The binder covers a patch of helices and loops, with a little strand, on a helix-turn-helix domain-containing protein from the Burkholderia cepacia complex. Small and hydrophobic residues make up much of this surface, with a few charged ones among them. All complexes here are computer models, and every binding outcome is a prediction drawn from them, not a measurement.

Target sequence: MAKPKKGRRASSSRDPGGFVAIPWTVLDSDAYQSLSHPARSLLLEIARQYHGDDNGRMIATLAHLKPRGWTSNDTIQRAKQELIDAGLIFETVKGCRPHKASWYATTWWALDKLDGYDAGASAGFVRGAYLHARVEKSRPLLRQTVQGSAELHRDAV

Starting binder, an 89-residue minibinder: RVEVEEVEEDEETPSFVVSIRVDTSVGAREFRKRAERELRKVAEERMGKDGLLSVNFFLNRGRTVWLLVKIRSKSFIPLIVRALERAAR

Computed backbone of the complex, before any changes:
Amino acid sequence: MAKPKKGRRASSSRDPGGFVAIPWTVLDSDAYQSLSHPARSLLLEIARQYHGDDNGRMIATLAHLKPRGWTSNDTIQRAKQELIDAGLIFETVKGCRPHKASWYATTWWALDKLDGYDAGASAGFVRGAYLHARVEKSRPLLRQTVQGSAELHRDAV
Amino acid sequence: RVEVEEVEEDEETPSFVVSIRVDTSVGAREFRKRAERELRKVAEERMGKDGLLSVNFFLNRGRTVWLLVKIRSKSFIPLIVRALERAAR
Repeated sequence: MAKPKKGRRASSSRDPGGFVAIPWTVLDSDAYQSLSHPARSLLLEIARQYHGDDNGRMIATLAHLKPRGWTSNDTIQRAKQELIDAGLIFETVKGCRPHKASWYATTWWALDKLDGYDAGASAGFVRGAYLHARVEKSRPLLRQTVQGSAELHRDAV
Repeated sequence: RVEVEEVEEDEETPSFVVSIRVDTSVGAREFRKRAERELRKVAEERMGKDGLLSVNFFLNRGRTVWLLVKIRSKSFIPLIVRALERAAR
């Protein structure tokens, strides 16, 4: 796959610093839309850690998140489980308190090759896992494709 | 009760990614516990060292659980289905 072209040169029309790149296909997915607000916030905190070559080493510990306004480990763990169950993050290292954090990858980037993963993590990673999540619909959907056949995946569309 | 919805080949790691829907009478949390045990057992007994690569459980709502299972061979699909059927009872 060809690399994306470098973006436009930074200009004074933007605030300094980097960006969190989250594809529209993530934001529009049933997986993302099923998330609680804390889980959406946690996803942003995890995605913020990506530097281009380290997908697989993100963390979500209370120690890391407390200075960023999180106060409850229970809230963090529930939000984290939502993200795992949505297929949006993948655990690459199972941590152990108090000295070892779990590591995560987001699933909309390829998994980077990093030292320290649990055995089998690289082989088990599924890029795009969140696309397979199915959420029970809260409103009638099928006939909303309505317009003809613009539907979905490949559609069969 | 156990339906395979989709099978995709993963070209990066020779393997197959299988989407599965399970309707279970025991509830999603109990099913998940049982399924983890049954899948580990069948993988160890019948699928070889690296036959089951990962299992992802989606959204535990009520009595329907979605799974994404990554396996080395499509011939393992019936083993996976039977293990999940045992877990769902």

The binder initially meets the target mainly through its strands. Its Val17, Leu68 and Phe58 lie against a surface formed by target Ala86, Val126, Ala129, His132 and Ala133, and its Ser19 hydrogen-bonds to His132. Binder Leu53 touches target Ala123, while binder Ser54 and Lys70 hydrogen-bond to the target backbone between Ala123 and Phe125. Binder Trp66 rests on target Arg134, and binder Arg32 forms a salt bridge with target Asp85. All mutations are in the binder, and each variant is made from and compared with the working design, the best one so far.

Leu59His + Trp66Tyr is predicted to weaken binding. In a binder loop, Leu59 only grazes target Asp85 and Val135, whereas histidine sits against Asp85. On the fourth strand, tyrosine keeps the tryptophan's contact with target Arg134. The binder shifts on the target, but these contacts offer no clear reason for the decline. The starting binder remains the working design.

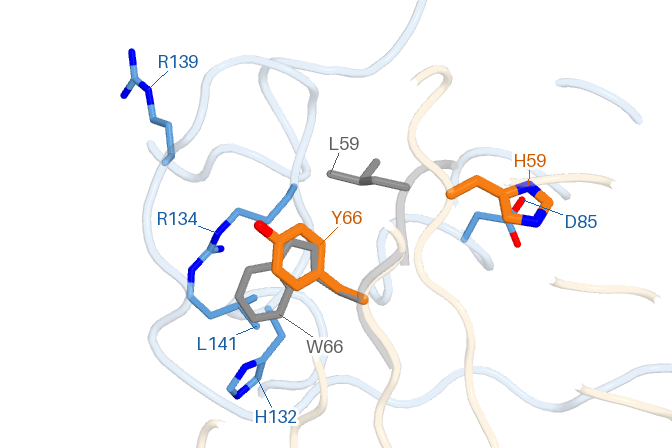
Leu59His + Trp66Tyr near target Asp85, His132 and Arg134, with the old binder overlaid on the new pose, old side chains in gray, new ones in orange and target residues in blue. The close-ups each come from a single predicted structure, whose polar contacts are dashed; the discussion ignores those that don't recur across predictions.

Phe57Trp + Phe58Ala is far less likely to bind, by the model, which cannot place the variant reliably. Phe57, on the third strand, has only a marginal contact with target Asp85, but the adjoining loop residue Phe58 spans target Ala86, His132 and Ala133. Removing that ring plausibly empties a hydrophobic site, although the bulkier tryptophan could also be responsible. Both mutations are dropped.

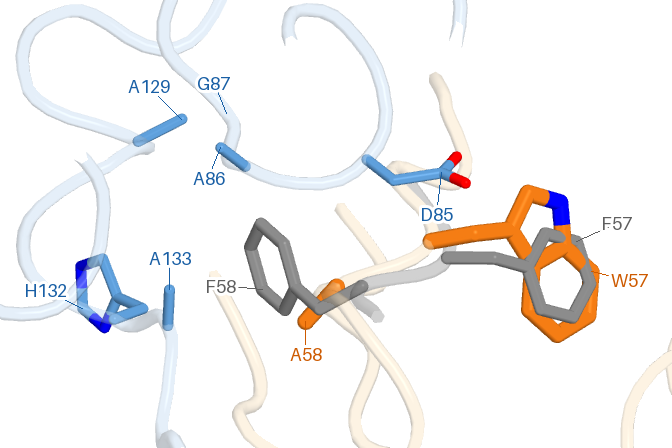
Phe57Trp + Phe58Ala overlaid on the earlier pose, near target Asp85, Ala86, His132 and Ala133.

Glu6Gln + Asn56Glu is strongly disfavored by the calculation and yields no dependable complex. Glu6, on the first strand, brushes target His132 and Arg134, while Asn56, on the third, has no steady partner. Such sparse contacts explain little, though moving a negative charge from one site to the other may suit the target poorly. The pair is discarded.

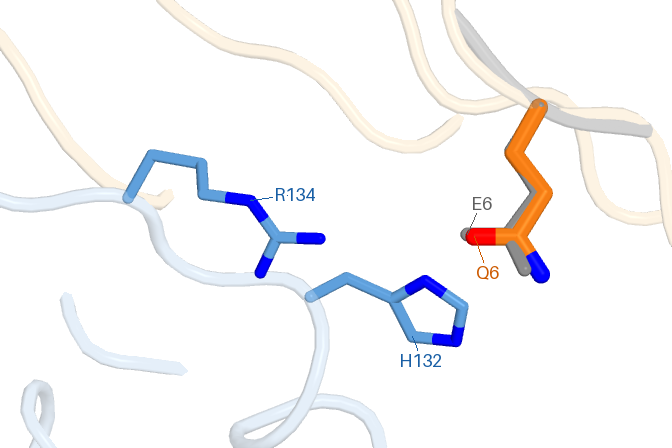
Glu6Gln overlaid on the earlier pose, beside target His132 and Arg134.

Arg32Trp + Leu53Tyr is predicted to be very harmful, leaving the binder's position uncertain. Tryptophan cannot reproduce the salt bridge from Arg32, in the first helix, to target Asp85. Tyrosine may also be too large where the third strand's Leu53 meets target Ala123. The two effects cannot be separated, and neither mutation is kept.

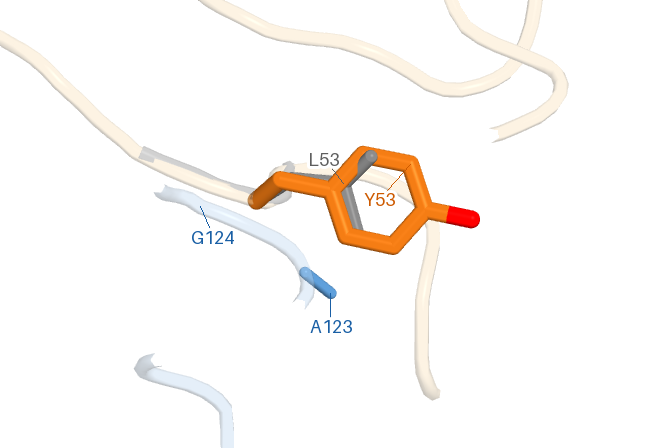
Leu53Tyr overlaid on the earlier pose, beside target Ala123 and Gly124.

Asn56Gln + Thr64Val is predicted to strengthen binding. Neither original residue has a steady target contact. Glutamine, one methylene longer than asparagine, now hydrogen-bonds to the backbone of target Ile84, and valine on the fourth strand lies against target Glu136. The pose shifts and binder Ser19 loses its hydrogen bond to target His132, a cost that the new contacts apparently outweigh. This variant becomes the working design.

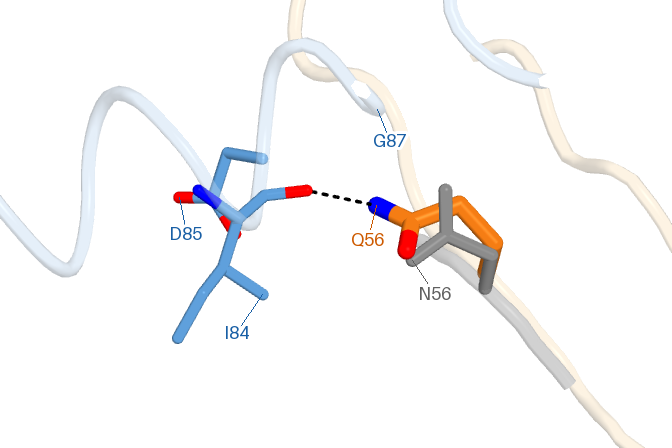
Asn56Gln with target Ile84, Asp85 and Gly87.

Arg32Tyr + Trp66Ser is predicted to diminish binding sharply. Position 32 gives up its salt bridge to target Asp85, and the tyrosine meets target Leu142, Arg143 and Ala156 in a shifted pose. The small serine loses the tryptophan's contact with target Arg134 and only skims His132. Binder Ser19 regains its hydrogen bond, but Phe58 leaves target Ala86. The new contacts seem a poor substitute for the old, and the working design stands.

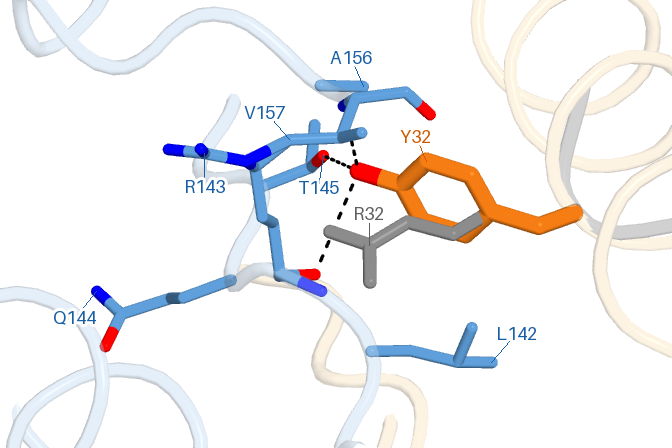
Arg32Tyr with target Leu142, Arg143 and Ala156, the old binder overlaid on the new pose.

Asn60Leu + Lys70Leu is heavily disfavored by the calculation, which settles on no reliable arrangement. The loop residue Asn60 lightly touches target Arg134, Val135 and Glu136. Lys70, on the fourth strand, lies against target Gly124 and hydrogen-bonds to the backbone of Ala123 and Phe125. A leucine side chain cannot donate those bonds, which is a plausible cause, though not an isolated one. The variant is set aside.

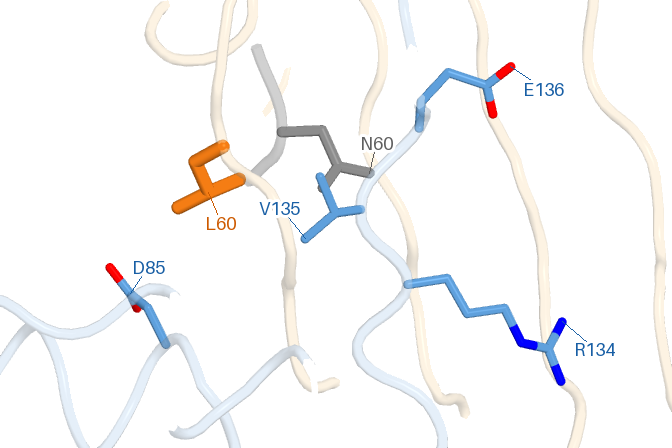
Asn60Leu overlaid on the earlier pose, near target Arg134, Val135 and Glu136.

Glu5Ile + Val64Ser is predicted to be harmless but brings no gain. Position 5, on the first strand, has no steady target contact with either residue. Serine exchanges the valine's nonpolar contact with target Glu136 for a hydrogen bond, while binder Asp23 comes close to the same glutamate. Repulsion between the two acids may offset the new bond. Glu5 and Val64 are retained.

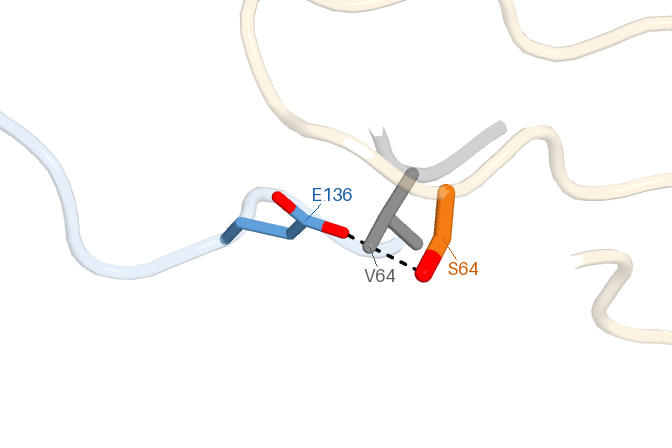
Val64Ser beside target Glu136.

With Val17Glu + Asn60Pro, the binder is much less likely to bind, by the model, and has no well-defined placement. Val17, on the second strand, normally meets target Val126, a hydrophobic contact where a carboxylate would be costly to bury. Proline may separately distort the loop beside target residues 134 to 136. Neither mutation is carried forward.

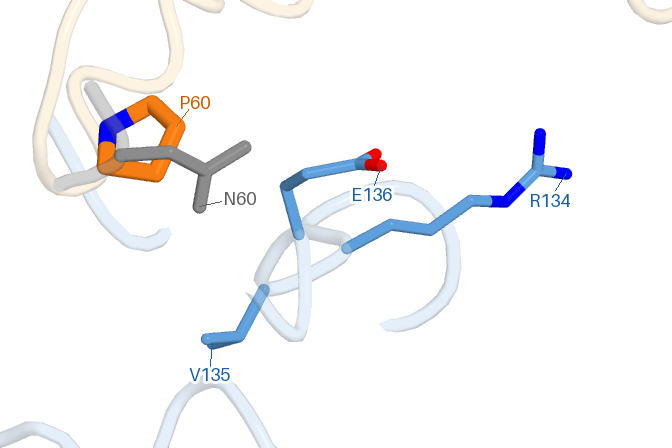
Asn60Pro overlaid on the earlier pose, near target Arg134, Val135 and Glu136.

Ser54Asn + Arg61His is predicted to be helpful. On the third strand, asparagine preserves both the serine's contact with target Gly124 and its hydrogen bond to that residue's backbone. In the loop, histidine makes a faint contact with target Val135, where arginine has no steady one. Such small differences do not clearly account for the gain. Both mutations enter the working design.

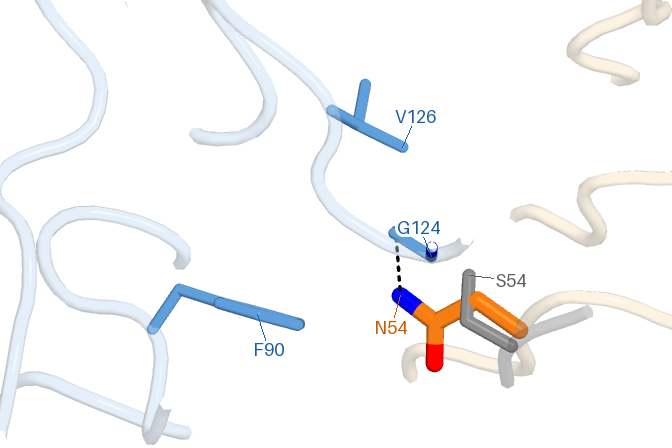
Ser54Asn with target Phe90, Gly124 and Val126.

Asp10Leu + Lys70Gln is predicted to weaken binding severely, and no trustworthy complex emerges. Asp10, on the first strand, only grazes target Phe125. Glutamine can donate hydrogen bonds, but it is shorter than lysine and uncharged, so it may serve the backbone of target Ala123 and Phe125 less well. The leucine's share is unknown, and the pair is rejected.

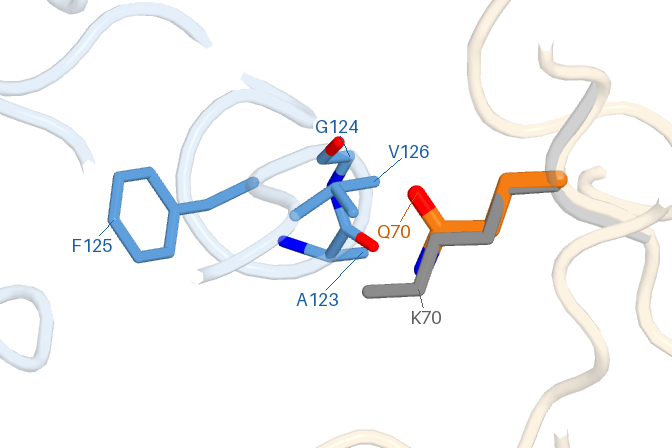
Lys70Gln overlaid on the earlier pose, beside target Ala123, Gly124, Phe125 and Val126.

Val64Thr + Trp66Tyr leaves predicted binding about the same. Threonine loses the contact with target Glu136, tyrosine maintains the one with Arg134, and binder Lys70 additionally touches target Val126. This suggests that Val64 is dispensable and that Gln56 may have contributed more to their joint gain. It also shows that Tyr66 can be tolerated, at least in this background. The working design is unchanged.

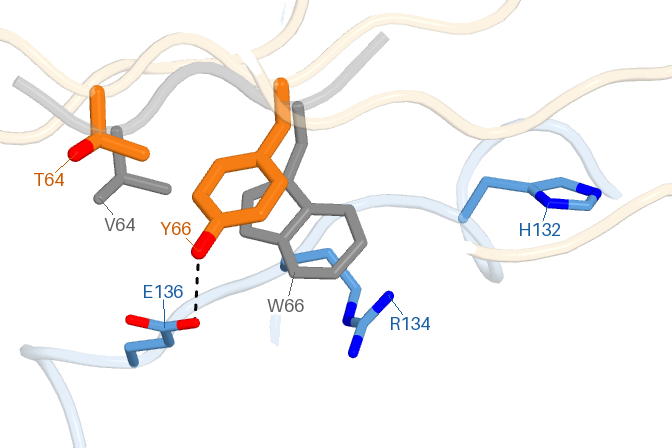
Val64Thr + Trp66Tyr with target His132, Arg134 and Glu136.

Glu8Lys + Glu12Lys is neither favored nor disfavored by the calculation. Position 8, on the first strand, loses a slight contact with target His132, and position 12, in a loop, gains an equally slight one with target Ala110. Both sites are peripheral, which probably explains why two charge reversals matter so little. The glutamates stay.

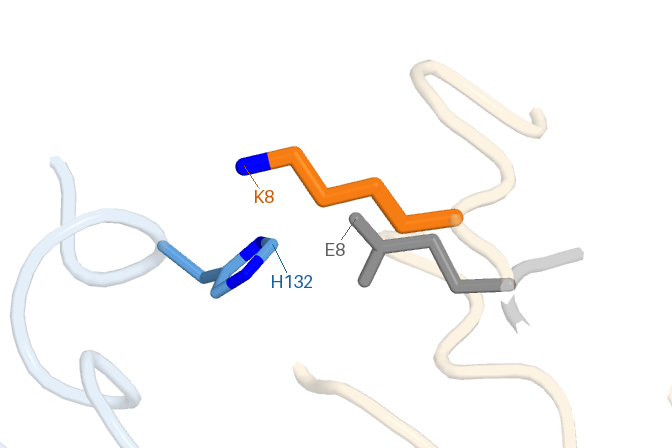
Glu8Lys near target His132.

Glu6Asn + Lys70Arg is predicted to diminish binding greatly, with the binder's placement unresolved. Arginine keeps the positive charge, but its broad guanidinium group may not fit where lysine bonds to the backbone of target Ala123 and Phe125. However, Glu6 also loses its charge beside target His132 and Arg134, as it does in the strongly disfavored variant containing Glu6Gln. Either mutation could be responsible, and neither is adopted.

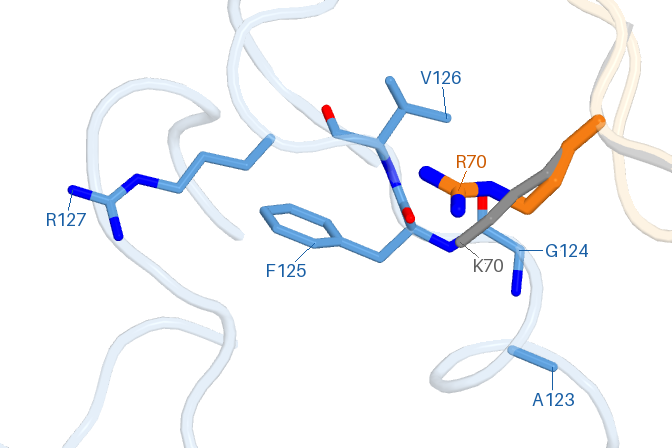
Lys70Arg overlaid on the earlier pose, beside target residues Ala123 to Arg127.

Leu59Lys + Trp66Arg is predicted to boost binding. Leu59 makes only glancing contact with target Asp85 and Arg134, whereas Lys59 forms a hydrogen bond with Asp85, backbone to backbone. Arg66 still lies against target Arg134, despite their like charges, and adds a salt bridge to Glu136. Elsewhere, binder Glu5 pairs with Arg134 and binder His61 settles against target Val135. The neighboring acids probably compensate for the closeness of the two arginines. This variant becomes the working design.

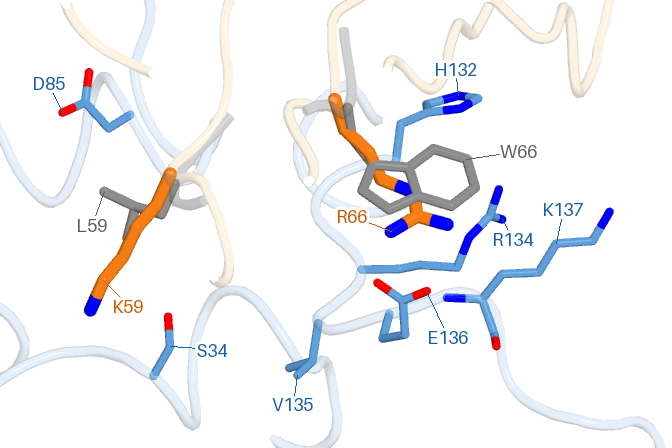
Leu59Lys + Trp66Arg with target Asp85, Arg134, Val135 and Glu136.

Lys33Arg + Arg89Gln is predicted to be neutral. Position 33 lies in the first helix and position 89 at the binder's C-terminus. Neither has a steady target contact before or after mutation, consistent with the lack of effect. The pair is not retained.

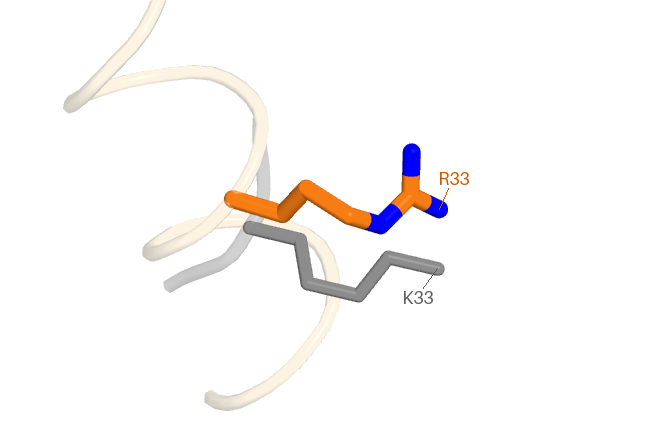
Lys33Arg, with no target residue close enough to be drawn.

The best design overall carries Ser54Asn + Asn56Gln + Leu59Lys + Arg61His + Thr64Val + Trp66Arg. It is far more likely to bind than the starting binder, by the model, and its interface is predicted with confidence.

Final sequence: RVEVEEVEEDEETPSFVVSIRVDTSVGAREFRKRAERELRKVAEERMGKDGLLNVQFFKNHGRVVRLLVKIRSKSFIPLIVRALERAAR

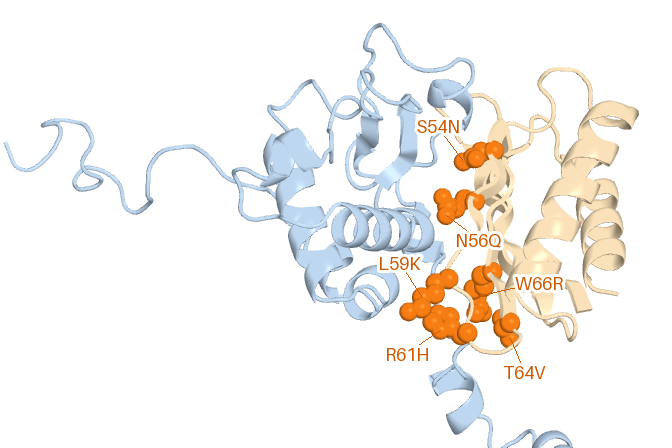
The whole final complex, with the target in pale blue, the binder in pale orange and side chains that differ from the start as orange spheres.

For this target, the predictions favor a hydrophobic center bordered by hydrogen bonds to the target backbone. Binder Phe58 supplies an aromatic ring over target Ala86, Gly87, Ala129, His132 and Ala133. Binder Val17 and Leu68 supply aliphatic side chains against target Val126, and Leu53 does so against Ala123. Around them, the favored pattern is lysine at binder position 70 for the backbone of target Ala123 and Phe125, a small polar residue such as asparagine at 54 for Gly124, and glutamine at 56 for Ile84. The backbone of binder Lys59 adds a bond to target Asp85.

At the charged edge, the calculations favor complementary partners: binder Glu5 for target Arg134, and binder Arg21 and Arg66 for target Glu136, with His61 against the intervening Val135. Binder positions 8, 12, 33, 64 and 89 appear tolerant of the substitutions tried.

The predictions argue against shrinking binder residues 58 or 66 to very small side chains, charging position 17, enlarging 53, placing an acid at 56, or replacing Lys70, Glu6 or Asn60. Aromatic residues at 32 are also disfavored, although the Arg32 salt bridge is not among the final design's main contacts. Each of these cautions comes from paired mutations, so the responsibility of any single residue remains an inference.